Substitutions in a nanobody against a Burkholderiales membrane-associated protein

The target is a membrane-associated protein from Burkholderiales, possibly a single domain of it: MTAKTFKLVTIYCEAVLESRVIEVFDRLGIVGYTVTECRGRGTHGVRSGNWRMSANVRIEVMCDVDTSDRLNEALMPYDRDYGLLVVRSDVEVLN

The starting nanobody, numbered sequentially along the chain: QVQLQESGGGLVQAGGSLRLSCAASGNTDNIFNMGWYRQAPGKEREFVAAINNFGATKYADSVKGRFTISRDNAKNTVYLQMNSLKPEDTAVYYCASSAQKYWGQGTQVTVSS

Predicted structure:
Amino acid sequence: MTAKTFKLVTIYCEAVLESRVIEVFDRLGIVGYTVTECRGRGTHGVRSGNWRMSANVRIEVMCDVDTSDRLNEALMPYDRDYGLLVVRSDVEVLN
Amino acid sequence: QVQLQESGGGLVQAGGSLRLSCAASGNTDNIFNMGWYRQAPGKEREFVAAINNFGATKYADSVKGRFTISRDNAKNTVYLQMNSLKPEDTAVYYCASSAQKYWGQGTQVTVSS
């Protein structure tokens, strides 16, 4: 096997939740992530918000499947209360 | 289905050095993150250092500049080089992986003054 398959967890939320997500990363020992400012529209309402009052972020973490399961579990309370979306995809690391 | 085994602990005088190893076995192809934690008597377990598959690292403030985490992917082994050891570094050191799903049994580090 020449390429390894990992998970990419993508978290969409309002920017005010970023620090909460990072606290979860710290608790779980997750290092290495990317944060991107973003806009969007979804079924849970507008993700773009007013650019000054309700900015949104996309947070990306590459990890193993066990880590992705634990991360989703840890973020679940925020999903119900704060409109946080967690998705997971399969990725191959080519280099 | 991952087993972690620490080694390299022992007794060392303040100012000395130790190198801890954590060897992973079992389903190691799926391990992305590994790290070190420690627990002193009567205290809660605390984070020390972590490293991922890309070599990104994080250190607790108390060990920055003195400890270095590294990884040998061919051996599925993570190392903690501990320099300039202090008595307050005395603890059981644990290896963990996969967001703390898997833990080793721990290795004792004792730093005498």

All structures and binding changes here are computed predictions, and none has been confirmed by measurement.

1. For the N30Q/N33D/F54H variant, we'd expect binding on par with the starting design's, which remains the running best. In the binder's CDR1, positions 30 and 33 only graze the target before and after. In CDR2, His54 keeps the phenylalanine's contact with target Val93 but loses Met62. Binder Asn52 lets go of target Val31 while binder Ser98 gains a hydrogen bond to target Asp64, so losses and gains may cancel.

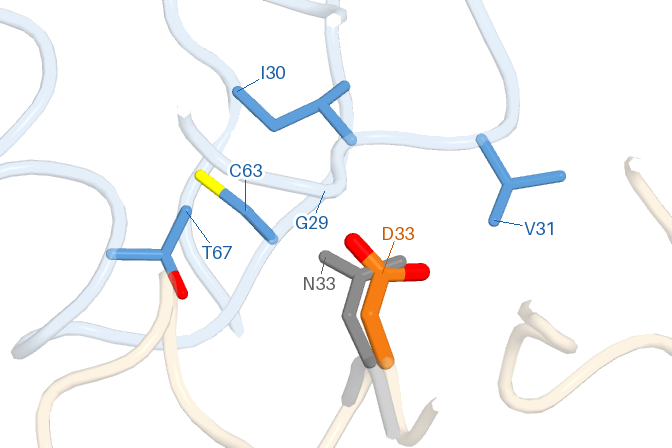
N33D near target Gly29, Ile30, Val31, Cys63 and Thr67, with the old side chain gray, the new one orange and target residues blue. These views use one predicted model apiece and draw its polar contacts as dashes; the text follows the consensus of the predictions, so the two can differ.

2. If the binder is given F54M/K101W, it is predicted to bind the target worse. Lys101 in CDR3 forms a salt bridge with target Asp66; tryptophan lies against Asp66 and Arg70 but has no charge to offer. Binder Met54 touches target Val93 and misses Met62. The lost charge pair is a plausible cost, though the two substitutions cannot be separated.

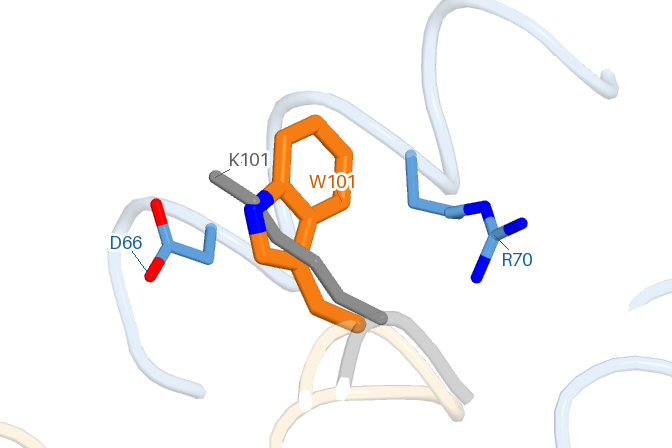
K101W beside target Asp66 and Arg70.

3. With N30S/N33S installed, the binder is predicted to be far inferior, and it has no reliable placement on the target. Both CDR1 asparagines make only glancing contacts, Asn30 with target Asp64 and Asn33 around target Gly29, Val31 and Thr67. Those contacts don't explain so large a loss.

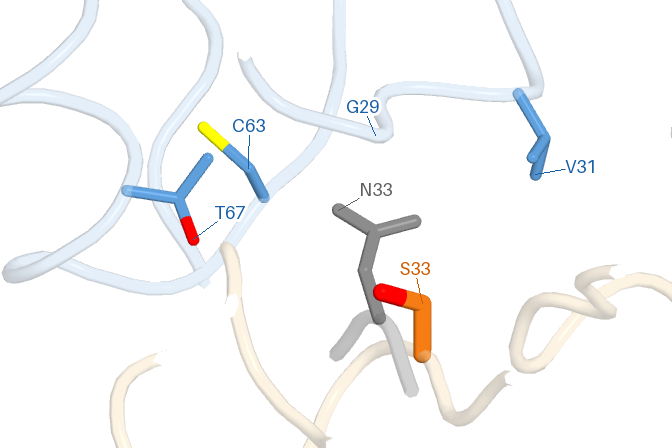
N33S with target Gly29, Val31, Cys63 and Thr67.

4. The I31V/A56I/S98N variant is a keeper, predicted to bind better, and becomes the running best. In CDR3, Ser98 only brushes the target, whereas the longer Asn98 hydrogen-bonds to target Asp64 and Asp66; an amide can donate to these carboxylates without adding negative charge. In CDR2, Ile56 rests on target Val31 and Gly32, which alanine scarcely reaches. The binder's own Val31 stays peripheral. Binder Asn30 gains a hydrogen bond to Asp66, while Phe32, Asn52 and Tyr102 give theirs up. Positions 56 and 98 both look useful, but neither is tested alone.

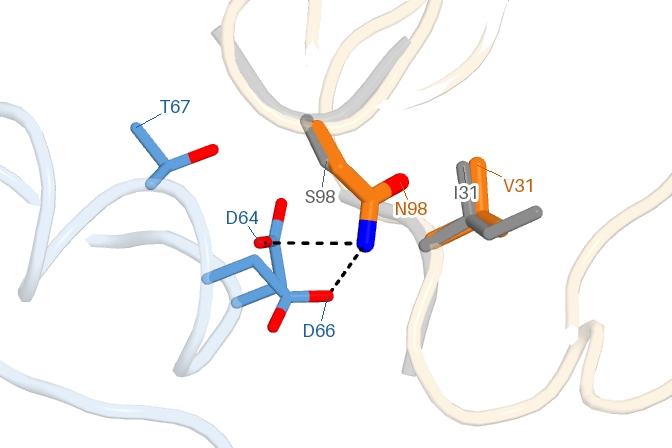
S98N and I31V with target Asp64, Asp66 and Thr67.

5. With N52R/N98D, the predicted association deteriorates sharply, leaving no dependable model of the complex. Aspartate at binder position 98 would replace a hydrogen-bond donor with a negative charge beside target Asp64 and Asp66, so repulsion is a reasonable suspect. Arginine may also be too large where binder Asn52 sits against target Val31.

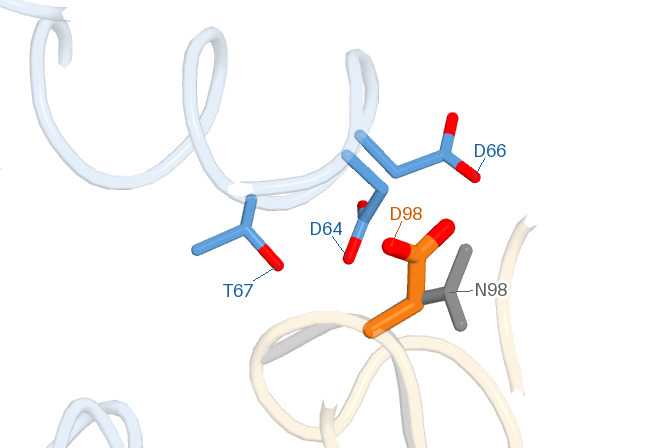
N98D, laid onto the earlier design's pose, with target Asp64, Asp66 and Thr67.

6. V31I/N98T greatly weakens predicted binding. Binder Thr98 still touches target Asp66 but hydrogen-bonds to neither aspartate, and neighbouring Ala99 loses its backbone bond to target Thr67. The restored binder Ile31 merely skims Asp64. I suspect the short, branched threonine cannot bridge the acidic pair as asparagine does.

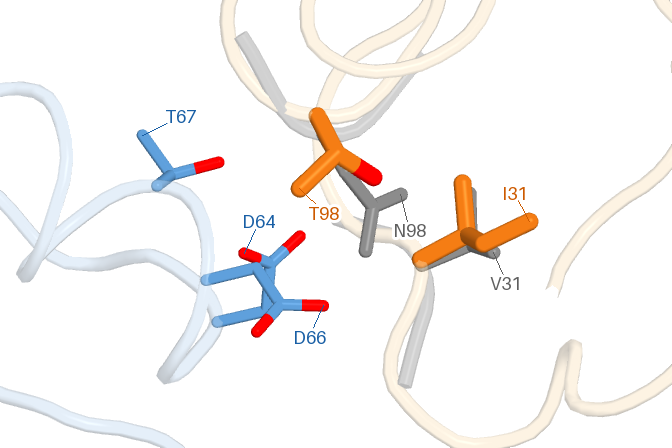
N98T and V31I with target Asp64, Asp66 and Thr67.

7. For the N30D/F32L/F54R variant, we'd expect weaker binding than the running best's. Binder position 30 trades its hydrogen bond to target Asp66 for a salt bridge with target Lys4. Binder Leu32 keeps target Phe6 and Cys63 but loses Met62 and Asp64, and binder Arg54 leaves Met62 to hydrogen-bond with the target's terminal Asn95. The new polar contacts apparently fail to repay what is lost at Met62 and Asp66.

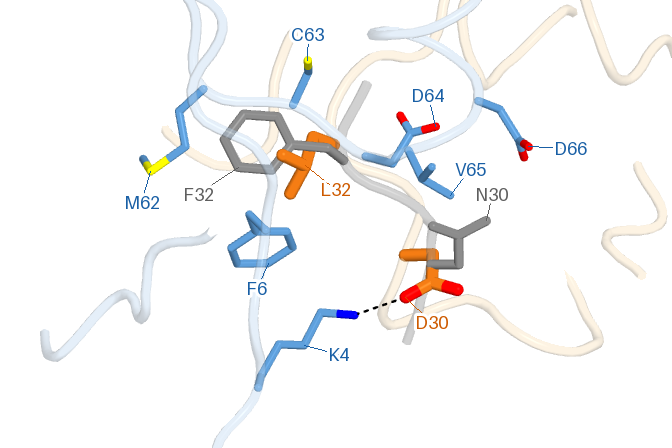
F32L and N30D with target Lys4, Phe6 and Met62 through Asp66.

8. If the binder is given F54V, it is expected to bind no differently, and the running best stands. The phenylalanine's contact with target Met62 disappears and valine hardly reaches target Val93, while binder Asn53 settles against target Phe6. Either the ring contributes little in this design or its neighbour compensates.

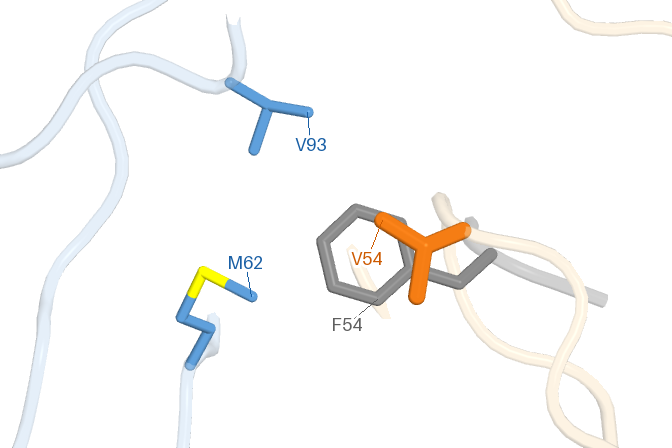
F54V with target Met62 and Val93.

9. With V31I/N98D installed, the binder is predicted to prove far inferior, and no convincing bound arrangement emerges. Asp98 has now fared badly alongside two different substitutions, this time an isoleucine that the starting binder accommodates. That strengthens the inference that target Asp64 and Asp66 repel an acid here.

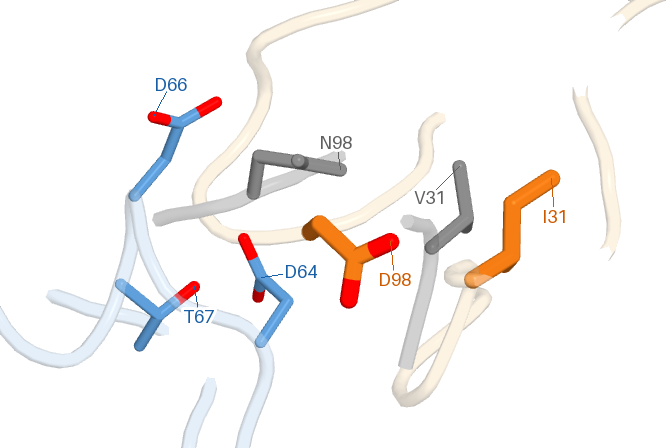
N98D and V31I with target Asp64, Asp66 and Thr67.

10. The F32S/N33V/K101T variant is one to drop, with much worse predicted binding. Binder Ser32 hydrogen-bonds to target Asp64 but lacks the ring's contact with Met62, and binder Val33 remains marginal. Binder Thr101 exchanges the Asp66 salt bridge for a hydrogen bond to target Arg70. Elsewhere in the binder, Asn30 releases Asp66, Ile56 slips off target Val31, and Ala99 loses its backbone bond to Arg70. The losses are too scattered to pin on one substitution.

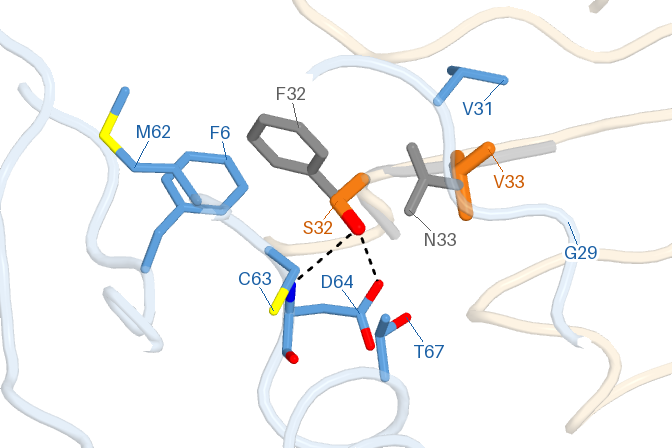
F32S and N33V with target Phe6, Gly29, Val31, Met62, Cys63, Asp64 and Thr67.

11. With N33L/N53L/I56S, the modelled association seems to deteriorate. The binder's leucines make closer nonpolar contacts than the asparagines, Leu33 with target Ile30 and Leu53 with target Phe6. Binder Ser56, however, gives up the isoleucine's fit over target Val31 and Gly32. Together with trial 4, this suggests that the patch prefers a sizeable hydrophobic partner.

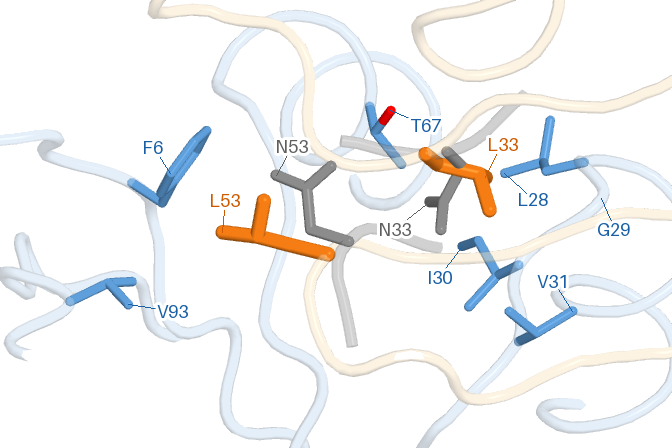
N33L and N53L with target Phe6, Leu28 through Val31, Thr67 and Val93.

12. F32G improves predicted binding and becomes the running best. The binder's Phe32 covers target Phe6, Met62, Cys63 and Asp64, while glycine just grazes Asp64. CDR2 takes up the slack: binder Asn53 and Phe54 now both lie against Phe6, and Asn52 regains its hydrogen bond to the backbone of target Val31. The ring may have been holding CDR2 away. Serine brought some of these contacts in trial 10 without a gain, so its companion substitutions or glycine's backbone freedom may also matter.

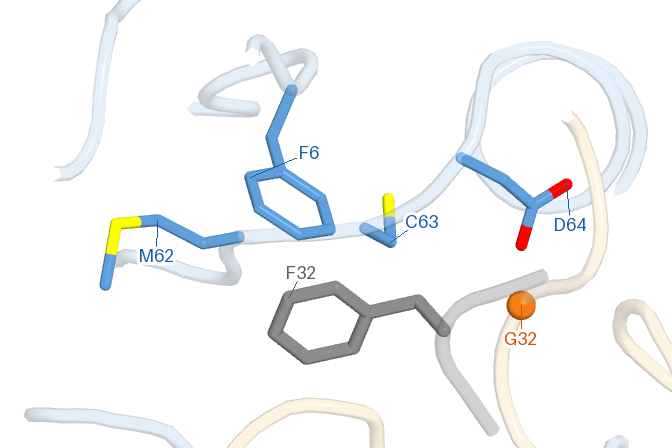
F32G with target Phe6, Met62, Cys63 and Asp64.

13. For the F54Y/N98S/A99T variant, we'd expect far weaker binding than the running best's, and its position on the target is unresolved. Returning to Ser98 removes the binder amide that bridges target Asp64 and Asp66. Threonine adds a branch where binder Ala99 fits closely against target Thr67 and Arg70, and Tyr54 brings a hydroxyl to the nonpolar Phe6, Met62 and Val93 patch. Any of these could contribute.

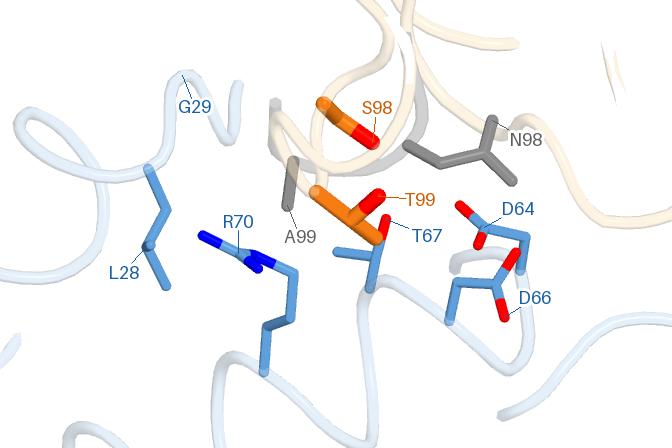
N98S and A99T, laid onto the earlier design's pose, with target Leu28, Gly29, Asp64, Asp66, Thr67 and Arg70.

14. If the binder is given Q100W/K101T, it is predicted to bind better, and this pair joins the running best. In CDR3, Trp100 keeps the glutamine's hydrogen bond to the backbone of target Arg27 and adds a broad contact with Leu28 and Gly29, where the absent side chain leaves room for a ring. Thr101 swaps the Asp66 salt bridge for a hydrogen bond to target Arg70. Binder Asn33 and Ala99 also engage Leu28, although Asn52 loses its backbone partner. The salt bridge appears dispensable here, but the gain belongs to the pair.

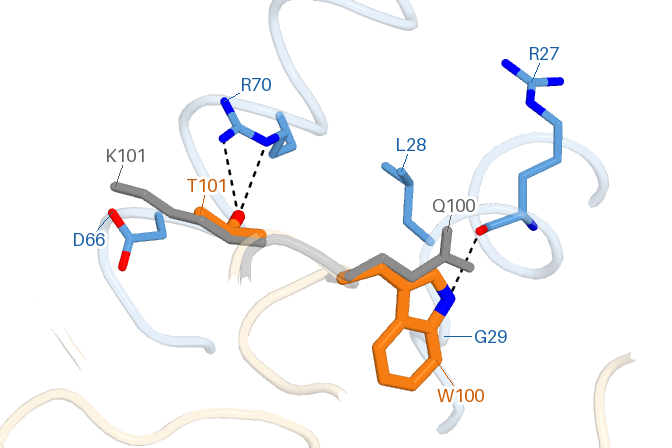
Q100W and K101T with target Arg27, Leu28, Gly29, Asp66 and Arg70.

15. With N30R/W100G installed, the binder is expected to be inferior. Binder Arg30 turns a hydrogen bond with target Asp66 into a salt bridge, which looks chemically favourable. But Gly100 forfeits the tryptophan's hold on target Arg27, Leu28 and Gly29, and binder Asn33 loses its bond to the Leu28 backbone. The missing indole is the likelier cause.

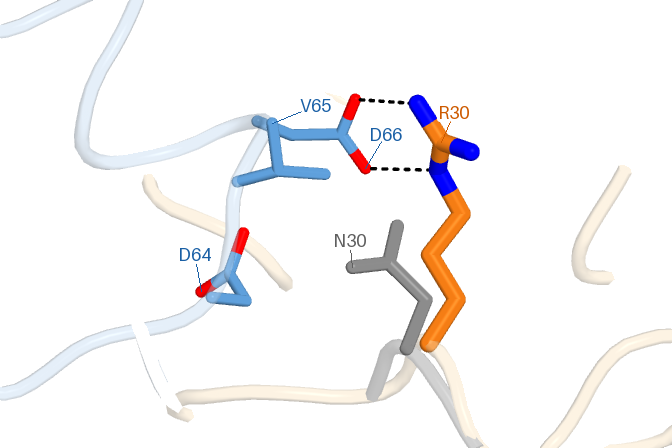
N30R with target Asp64, Val65 and Asp66.

16. The T57Y variant brings no predicted gain or loss and is not carried forward. Threonine and tyrosine alike only skim target Val31, so this CDR2 position seems to lie at the rim. A new hydrogen bond from binder Asn30 to the backbone of target Val65 makes no evident difference.

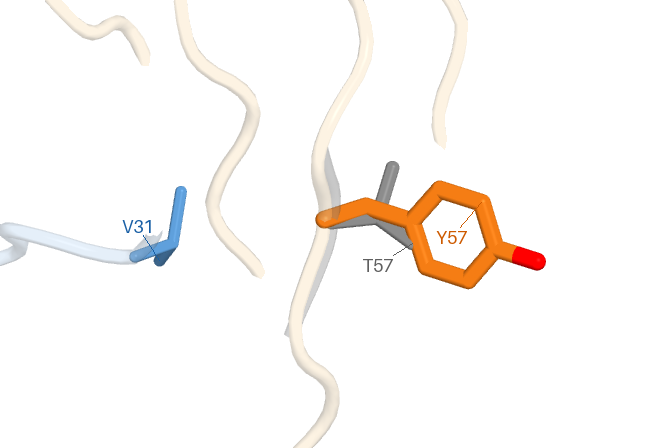
T57Y near target Val31.

17. With N30S/G32W/Y102F, the computed association deteriorates badly. Binder Trp32 makes extensive contact with target Phe6, Met62, Cys63, Asp64 and Val93, yet binder Asn53 leaves Phe6 and Asn33 loses its bonds to target Leu28 and Thr67. Ser30 and Phe102 each forfeit a hydrogen bond to target Asp66. Bulk at position 32 may again displace its neighbours, though the losses at Asp66 could matter as much.

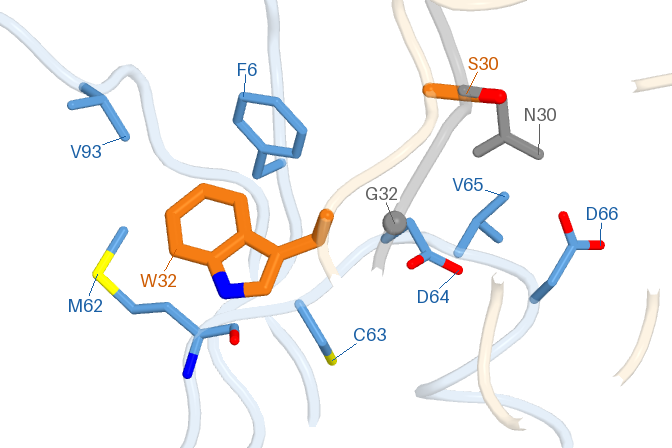
G32W and N30S with target Phe6, Met62 through Asp66, and Val93.

18. Y102L weakens predicted binding. At the end of the binder's CDR3, Tyr102 lies against target Asp66 and hydrogen-bonds to it, whereas leucine makes no persistent contact. This lone substitution shows that the tyrosine matters in the model, probably because its ring carries a hydroxyl within reach of the carboxylate.

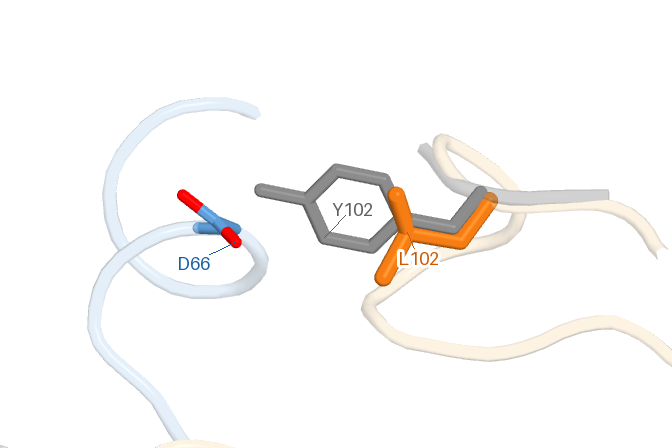
Y102L near target Asp66.

The best design overall comes from trial 14. It carries I31V/F32G/A56I/S98N/Q100W/K101T, has a confidently modelled interface, and is predicted to bind far better than the starting nanobody.

Final sequence: QVQLQESGGGLVQAGGSLRLSCAASGNTDNVGNMGWYRQAPGKEREFVAAINNFGITKYADSVKGRFTISRDNAKNTVYLQMNSLKPEDTAVYYCASNAWTYWGQGTQVTVSS

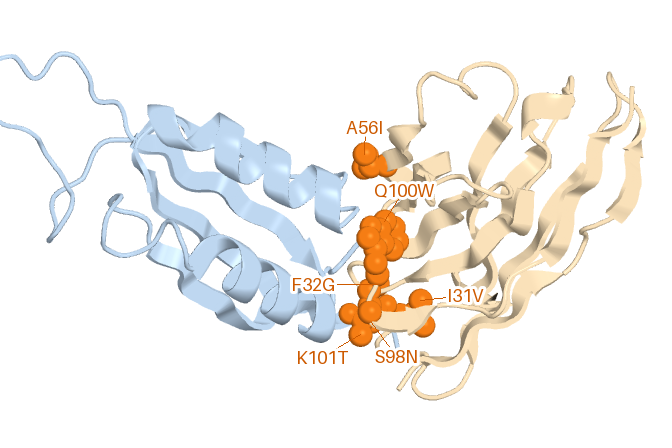
The final complex, with the target pale blue, the binder pale orange and side chains that differ from the start as orange spheres.

The predictions favor neutral hydrogen-bond donors around the target's Asp64 and Asp66. Binder Asn98 bridges the two, with Asn30 and Tyr102 also holding Asp66. Every variant that replaces Asn98 fares far worse, though always alongside other substitutions. Along target Arg27 to Gly29, the predictions favor a large aromatic at binder position 100, supported by Asn33's bonds to the target backbone. Beside it, a small Ala99 fits against target Thr67 and Arg70, and Thr101 bonds to Arg70.

Target Val31 appears to want a hydrophobic side chain such as binder Ile56, flanked by Asn52 and by Lys58, which pairs with target Asp26. The Phe6, Met62 and Val93 patch seems best left to binder Asn53 and Phe54, with glycine at position 32 making room. Position 57 tolerates tyrosine, and position 54 tolerates valine, at least while Phe32 is present.

The predictions argue against an acid or a short hydroxyl side chain at binder position 98, bulk at 32, stripping the side chains at 56 or 100, and removing the donors around target Asp66.